A loop glutamine beside a leucine-rich stretch of helix was the landmark of this site on the target, a response regulator from Pseudomonadaceae. All structures and binding effects described here, however plausible, were computed rather than measured.

Target sequence: MNNQLQILLVEDEPLVRELIKDVLSDLGNAVIECDRADAGLACLESNADNIALLVTDILTPGSLNGHQLALIASLRWPRLKVLITSGYADASTHQLPPNSTFIAKPWSYQQLEYAVRELMQ

Starting nanobody, the first lead: EVQLLESGGGEVQPGGSLRLSCAASGFTVSDYQMSWYRQAPGKQREWVSVITGDGFIAYAESVKGRFTISRDNAKNTLYLQMSSLRAEDTAVYYCAKDLYGNGSGGPYWGQGTLVTVKP

Predicted complex (target, then binder):
């Protein structure tokens, strides 16, 4: 029914962002890209009803980082699914929100694809 | 052993104020994500506010501008200052340590303190 829902991708590294976007697009999803968490939060505030999944790294530059974005998003929009992509050491130093799933870098195309499919069911 | 004791609840008229306290033992409050949740009768528990170890603070939209989360590290106590209270704020309020993650186990909850805002 909701194959028109979008995925919000927050990733500050352009090559990593393009790679993740390619995976998400190959699965048939429309992707909104942001290079920082501040822009991602603004997008959710105006458009959350149309967004099914937030994909973000924990550590991003700016006044709002990806961990804070994931925390706010999972708490403010409880139906929103959150996929966190980060190094294992980063994840072990941050408490993850209850509605989030973590995938450790480095991840394969197949690992990312599987995580997204499981969250989007 | 982790313990969380909420207090400060009571009856209040609309527009009134209350300050809730959560005395913590068994851990240092400033080292963890600390949260307030609330549960109205017959409803699911909902998030109200969070303060992280590094001092980041966020609020549910329904309470933003009216509630203030804070902590006193010397007393190892978390607070929720509530103002401009409304009937829909009536609930049992819970203090929580952690949400999930990093292998620490589940969230730890207090017993709750009842806030009743008279219609």
């Amino acid at each position: 029914m909701n194959n028109q829902l979008q995925i919000l991708l927050v990733e500050d590294e352009p090559l990593v962002r393009e790679l993740i976007k390619d995976v998400l697009s190959d699965l048939g999803n429309a992707v909104i890209e942001c290079d920082r968490a501040d822009a991602g939060l603004a997008c959710l505030e105006s458009n959350a009803d149309n967004i099914a999944l937030l994909v973000t790294d924990i550590l991003t530059p700016g006044s709002l980082n990806g961990h804070q974005l994931a925390l706010i998003a999972s708490l403010r929009w409880p139906r929103l699914k959150v996929l966190i992509t980060s190094g294992y050491a980063d994840a072990s130093t941050h408490q993850l929100p209850p509605n989030s799933t973590f995938i450790a870098k480095p991840w394969s195309y197949q690992q990312l694809e599987y995580a997204v499919r499981e969250l989007m069911q | 052993e982790v313990q969380l004791l909420e207090s400060g609840g009571g009856e209040v008229q609309p527009g009134g104020s209350l300050r809730l306290s959560c005395a913590a033992s068994g851990f240092t409050v400033s080292d963890y994500q600390m949260s307030w949740y609330r549960q109205a009768p017959g409803k699911q528990r909902e998030w109200v506010s969070v303060i992280t170890g590094d001092g980041f603070i966020a609020y549910a939209e329904s309470v933003k501008g009216r509630f203030t989360i804070s902590r006193d590290n010397a007393k190892n106590t978390l607070y929720l200052q509530m103002s401009s209270l409304r009937a829909e704020d009536t609930a049992v309020y819970y203090c929580a340590k952690d949400l999930y993650g990093n292998g620490s186990g589940g969230p730890y909850w207090g017993q709750g303190t009842l806030v009743t805002v008279k219609p």

Numbering ran sequentially along each chain, and every substitution was in the binder. Initially, binder W47 and A58 and the nearby CDR2 residues V50 and F56 covered a largely nonpolar patch formed by target L64, Q68, L71, I72, L75 and R76. Binder Q33 hydrogen-bonded to the landmark glutamine, target Q95.

Compared with the starting design, the mutant carrying V50I and F56A lost predicted affinity. Binder V50 had rested against target L71 and L75, and F56 against target L64, Q68 and I72. Removing the ring probably sacrificed nonpolar packing, but the mutant could not be placed reliably, and isoleucine may also have contributed.

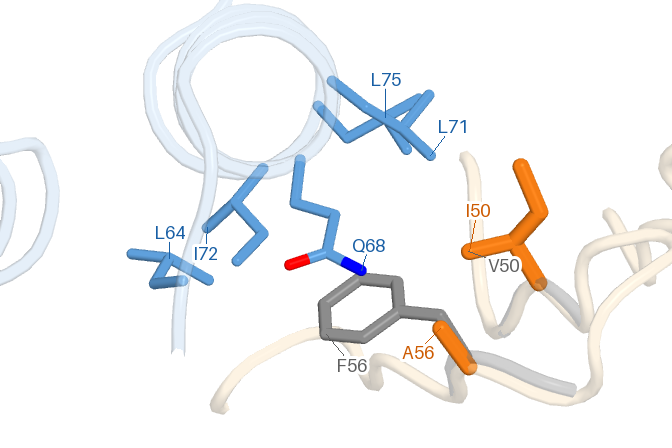
V50I and F56A overlaid on the earlier pose near target L64, Q68, L71, I72 and L75, with old side chains gray, new ones orange and target residues blue. Each close-up shows one of several predicted models, with close polar atoms joined by dashes; the text goes by what most predictions agree on, which may be fewer bonds.

V50L, placed alone in the current lead, appeared unfavorable to predicted binding. No dependable pose emerged. Leucine is as nonpolar as valine but longer, so the fit against target L71 and L75 probably depended on shape.

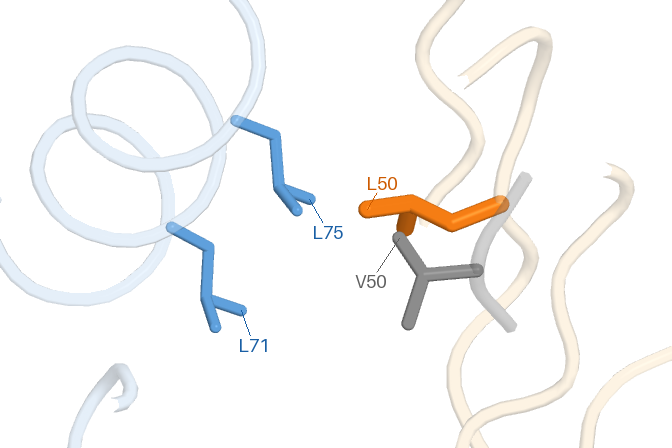
V50L beside target L71 and L75.

When T52R, D98G, L99R and Y100D were modeled together, the complex was destabilized and its geometry became uncertain. Of these binder positions, only Y100 had made substantial contact, pairing backbones with target L96 and leaning on target P98. Losing its ring or bringing charges near nonpolar surface might have been responsible.

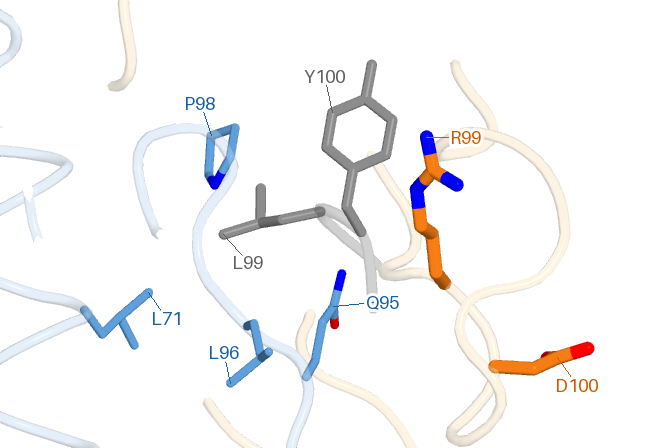
L99R and Y100D overlaid on the earlier pose, with target L71, Q95, L96 and P98.

Bearing F56Y, D98A, Y100L and G101Y, the binder was predicted to bind less strongly, with no trustworthy pose. A hydroxyl had been added to the ring facing target L64, Q68 and I72, while CDR3 was reshaped beside target Q95, L96 and P98. These effects could not be separated.

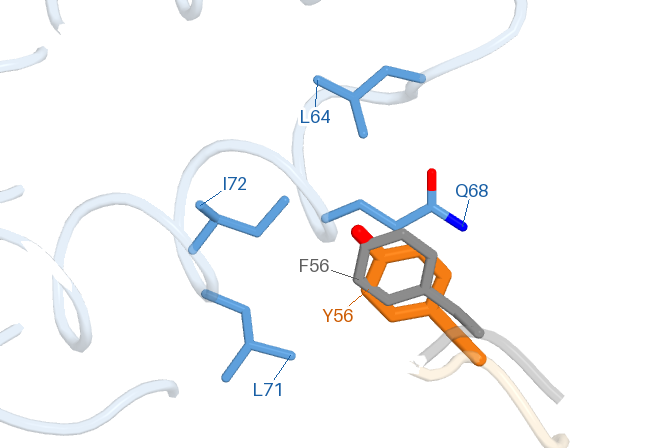
F56Y among target L64, Q68, L71 and I72.

The mutant with F56Y, D98E, G101K and N102G underperformed the current lead in computed binding. Its three CDR3 positions had only grazed the target, which cast suspicion on the tyrosine, although no reliable structure supported that inference. The starting design remained the lead.

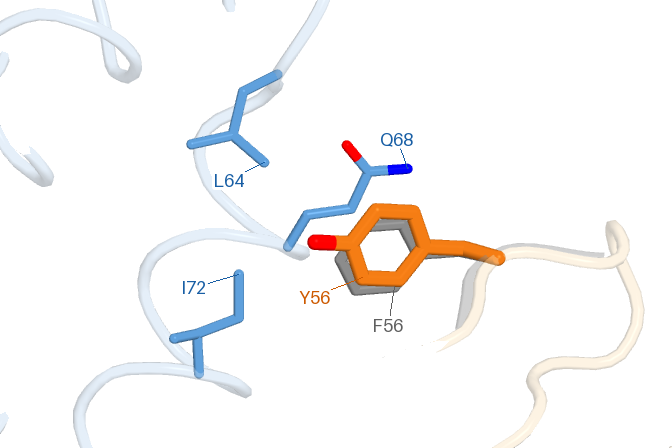
F56Y overlaid on the earlier pose near target L64, Q68 and I72.

Q33I, N102P, G106S and P107W, set against the current lead, gave the mutant the predicted advantage, and all four were carried forward. In CDR1, I33 kept the packing against target L71 and Q95 and hydrogen-bonded to Q95 through its backbone. In CDR3, W107 reached target P98, where proline had made no lasting contact, while P102 and S106 stayed unengaged. The pose shifted: binder D31 gained a backbone hydrogen bond to target Q95, binder E61 lost its salt bridge to target R76, and binder Y100 left target P98. Added nonpolar contact plausibly outweighed these losses, though no substitution was isolated.

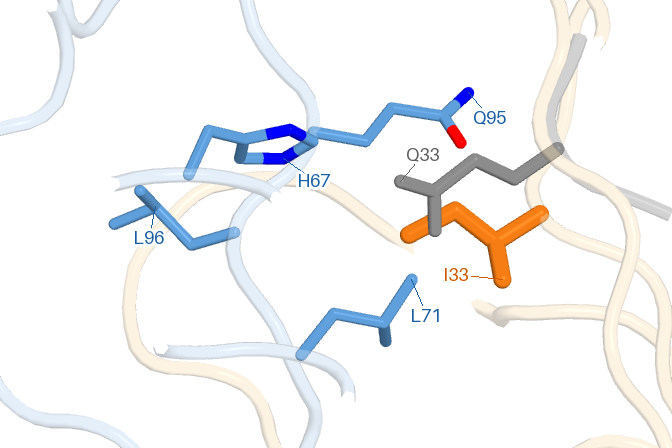
Q33I with target H67, L71, Q95 and L96.

Relative to this new lead, the binder carrying I33N and F56W showed a large loss of predicted affinity and no credible pose. Binder I33 and F56 had both pressed against target L71. Asparagine may have been too polar there, or tryptophan too bulky.

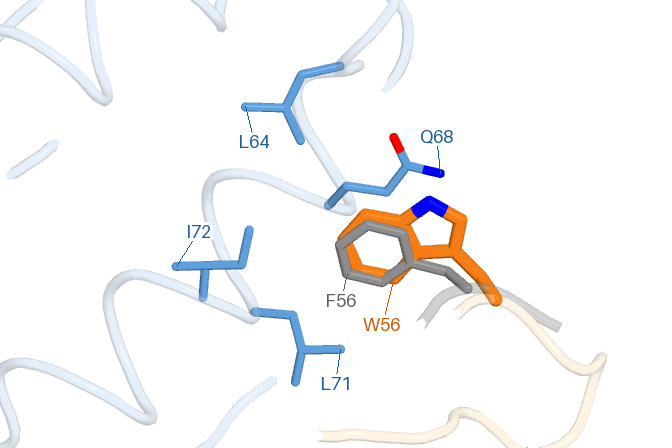
F56W among target L64, Q68, L71 and I72.

The combination of I33L, F56T, S104E and G105F seemed strongly unfavorable to modeled binding. Binder S104 had been free of steady contact, and G105 had skimmed target P98 and N99. With the pose unresolved, disturbed packing around target L71, especially from trading a ring for small, polar threonine, was only a likely explanation.

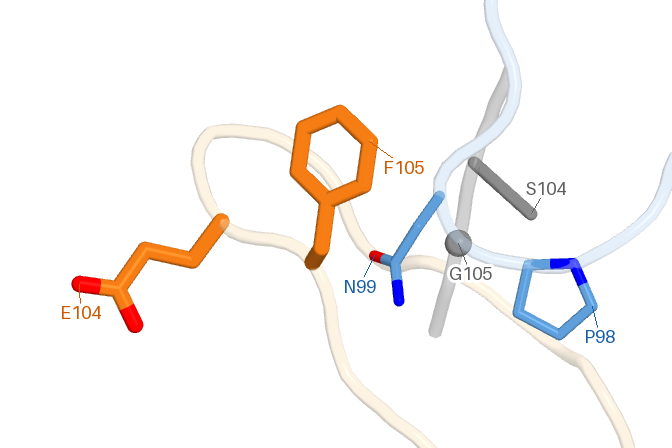
S104E and G105F overlaid on the earlier pose near target P98 and N99.

Modeling I33L, F56Q, G103R and G105R greatly destabilized the complex, leaving no clear arrangement. The two binder side chains meeting at target L71 were again altered, and arginines replaced glycines that had lain close to target P98, N99 and S100. Both lost packing and crowding were possible.

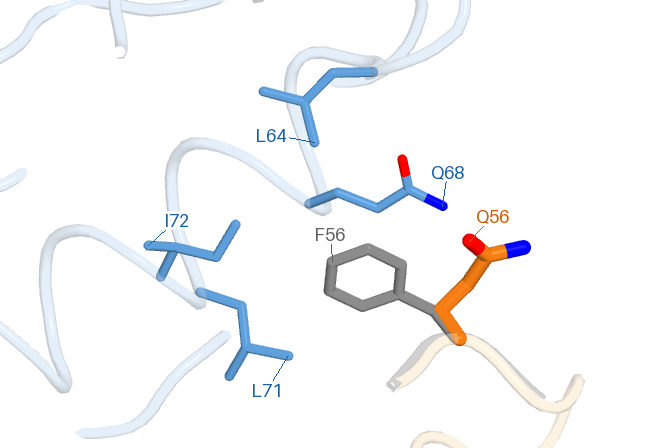
F56Q overlaid on the earlier pose near target L64, Q68, L71 and I72.

With Y32E, I33L, T52R and G105Q, the binder was expected to bind far less strongly, and could not be positioned with confidence despite retaining F56. Only I33 among the replaced residues had been firmly engaged, at target L71 and Q95. Leucine's different branching may have mattered, but I33L was never tested alone.

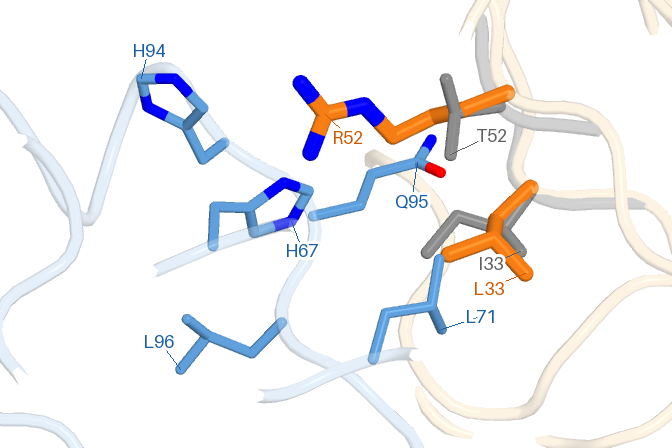
I33L and T52R overlaid on the earlier pose, with target H67, L71, H94, Q95 and L96.

The P102R mutant fell short of the current lead in predicted binding. Proline had made no steady contact and arginine merely brushed target L96, so contacts did not explain the result. Proline's rigidity may have helped shape CDR3.

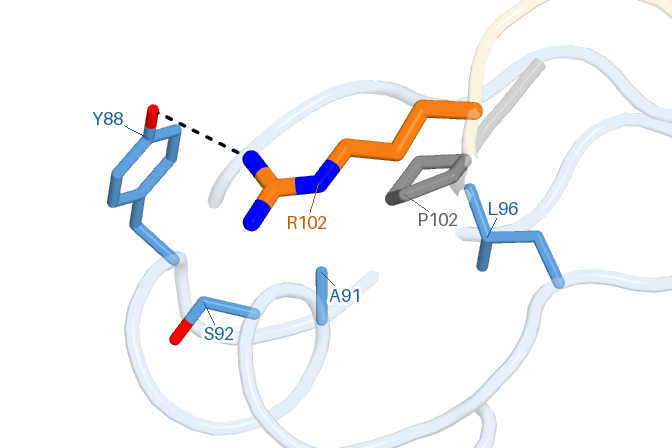
P102R near target Y88, A91, S92 and L96.

For F56Y with G103Y versus the current lead, the computed advantage went to the lead, and the mutant's pose was uncertain. Binder F56 had been seated against target L64, Q68, L71 and I72, whereas G103 had just reached target S100. Every mutant containing F56Y ranked lower, consistent with a cost for burying its hydroxyl, though each had other substitutions.

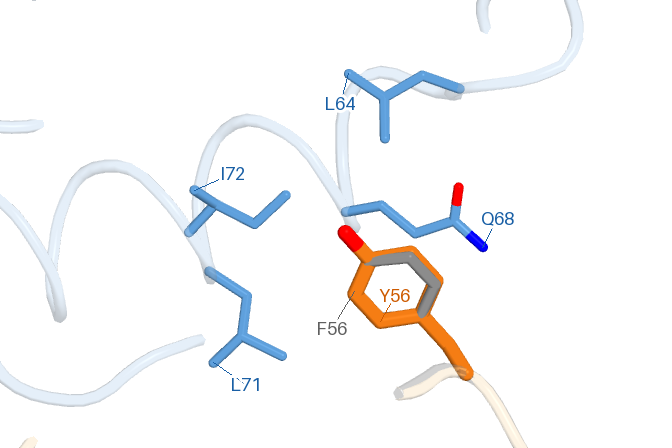
F56Y superimposed on the earlier pose beside target L64, Q68, L71 and I72.

Compared with the current lead, the binder carrying D98N showed a large gain in predicted affinity and took its place. Both side chains touched target Q95 and L96 only lightly, so the contacts offered no explanation. Asparagine keeps aspartate's size without its charge, which perhaps lowered the cost of shedding water at the interface.

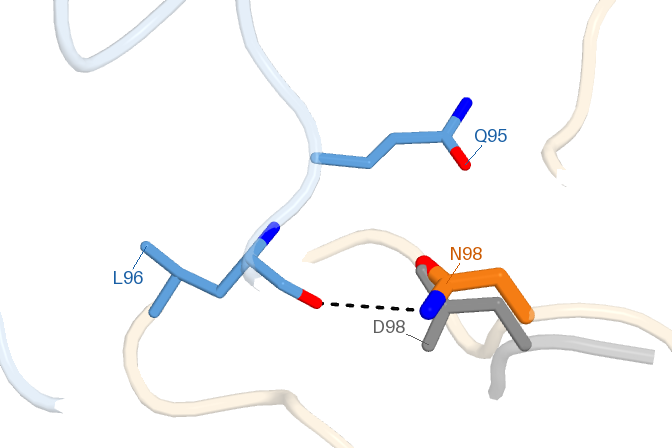
D98N beside target Q95 and L96.

Added to that lead, Y100G and G105E appeared favorable to predicted binding, and both were kept. Binder Y100 had by then been lying against target Q95, whereas glycine only grazed target L96 and P97. Binder E105 gave up glycine's faint contacts with the same loop. As the pose shifted, binder D31 lost its hydrogen bond to target Q95, binder N98 gained one, and the backbones of binder G101 and G103 bonded to target N99. A more flexible CDR3 may have settled closer to the target loop, though neither substitution could be credited alone.

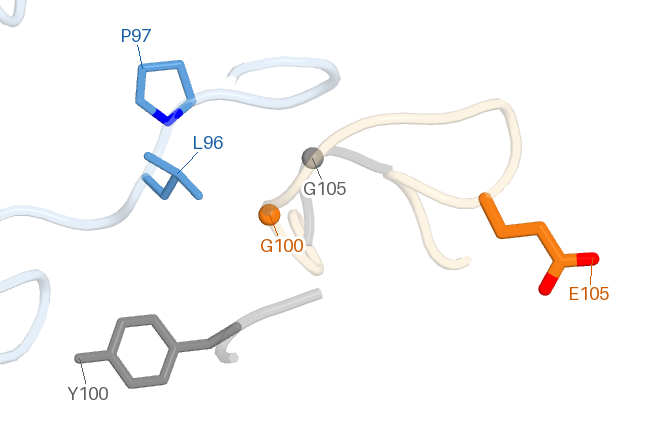
Y100G and G105E with target L96 and P97, the old binder overlaid on the new pose.

When G101R was modeled, the complex was severely destabilized and no convincing pose remained. Binder G101 had made backbone-to-backbone hydrogen bonds with target N99 and S100. That pairing probably needed the close approach or backbone angles that glycine allows.

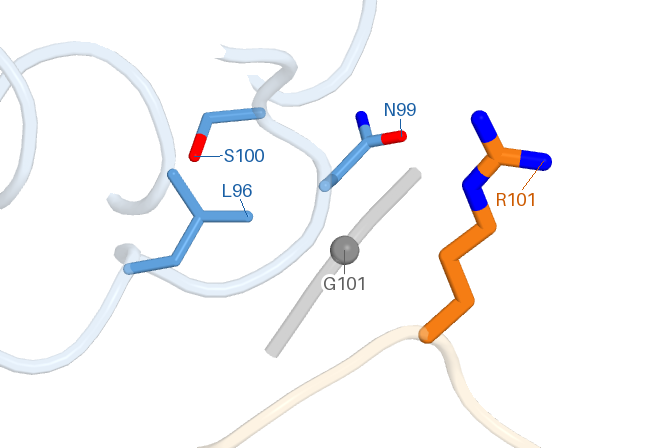
G101R overlaid on the earlier pose near target L96, N99 and S100.

Bearing D31N, Y32T, G101N and P102N, the binder was predicted to bind much less strongly. Binder N101 lost glycine's backbone pairing, and T32 scarcely reached target Q95, on which tyrosine had rested. Positions 31 and 102 stayed marginal. Binder N98 also lost its hydrogen bonds to target Q95 and L96, and binder S106 its packing against target P98. Contact gained between binder A58 and target I72 evidently did not compensate.

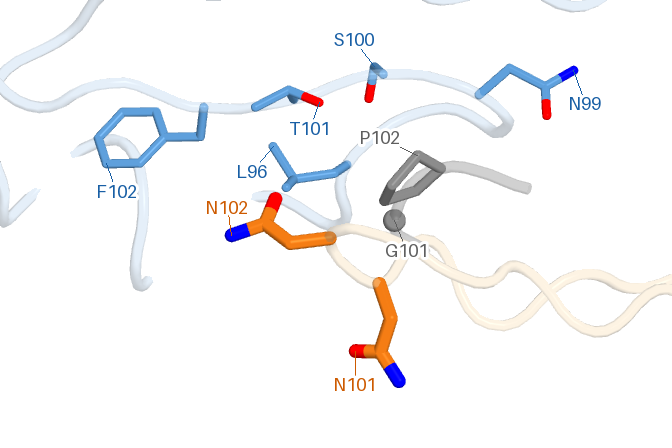
G101N and P102N with target L96, N99, S100, T101 and F102.

The best design overall carried Q33I, D98N, Y100G, N102P, G105E, G106S and P107W. It ranked far above the start in predicted binding, with a confidently modeled interface.

Final sequence: EVQLLESGGGEVQPGGSLRLSCAASGFTVSDYIMSWYRQAPGKQREWVSVITGDGFIAYAESVKGRFTISRDNAKNTLYLQMSSLRAEDTAVYYCAKNLGGPGSESWYWGQGTLVTVKP

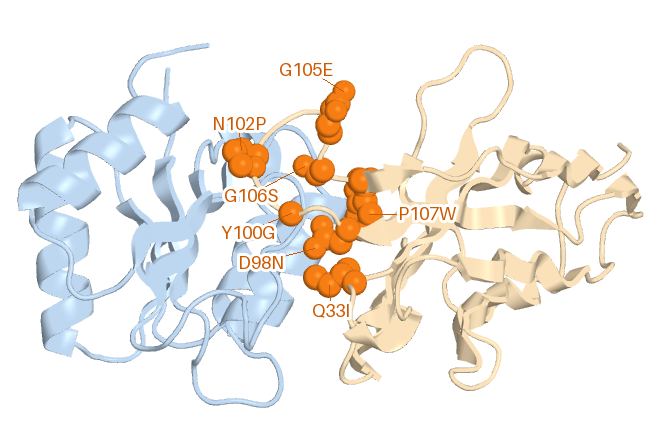
The whole final complex, with the target pale blue, the binder pale orange and side chains differing from the start as orange spheres.

Over the target helix around L71 and L75, the predictions favored closely fitted nonpolar side chains: binder I33, W47, V50 and F56, with W107 spanning target L75 and P98. Along the target loop from Q95 to S100, they favored neutral hydrogen-bonding partners: binder N98 for target Q95 and L96, the backbone of binder G101 for target N99 and S100, and binder G103 and S106 for target N99. Binder Y32 added a ring against target Q95.

Single substitutions argued against leucine at binder position 50, aspartate at 98, and arginine at 101 or 102. Combined substitutions argued, less directly, against replacing I33 or F56. Overall, the models preferred a snug hydrophobic face on the helix and a glycine-rich CDR3 able to lay its backbone along the neighboring loop.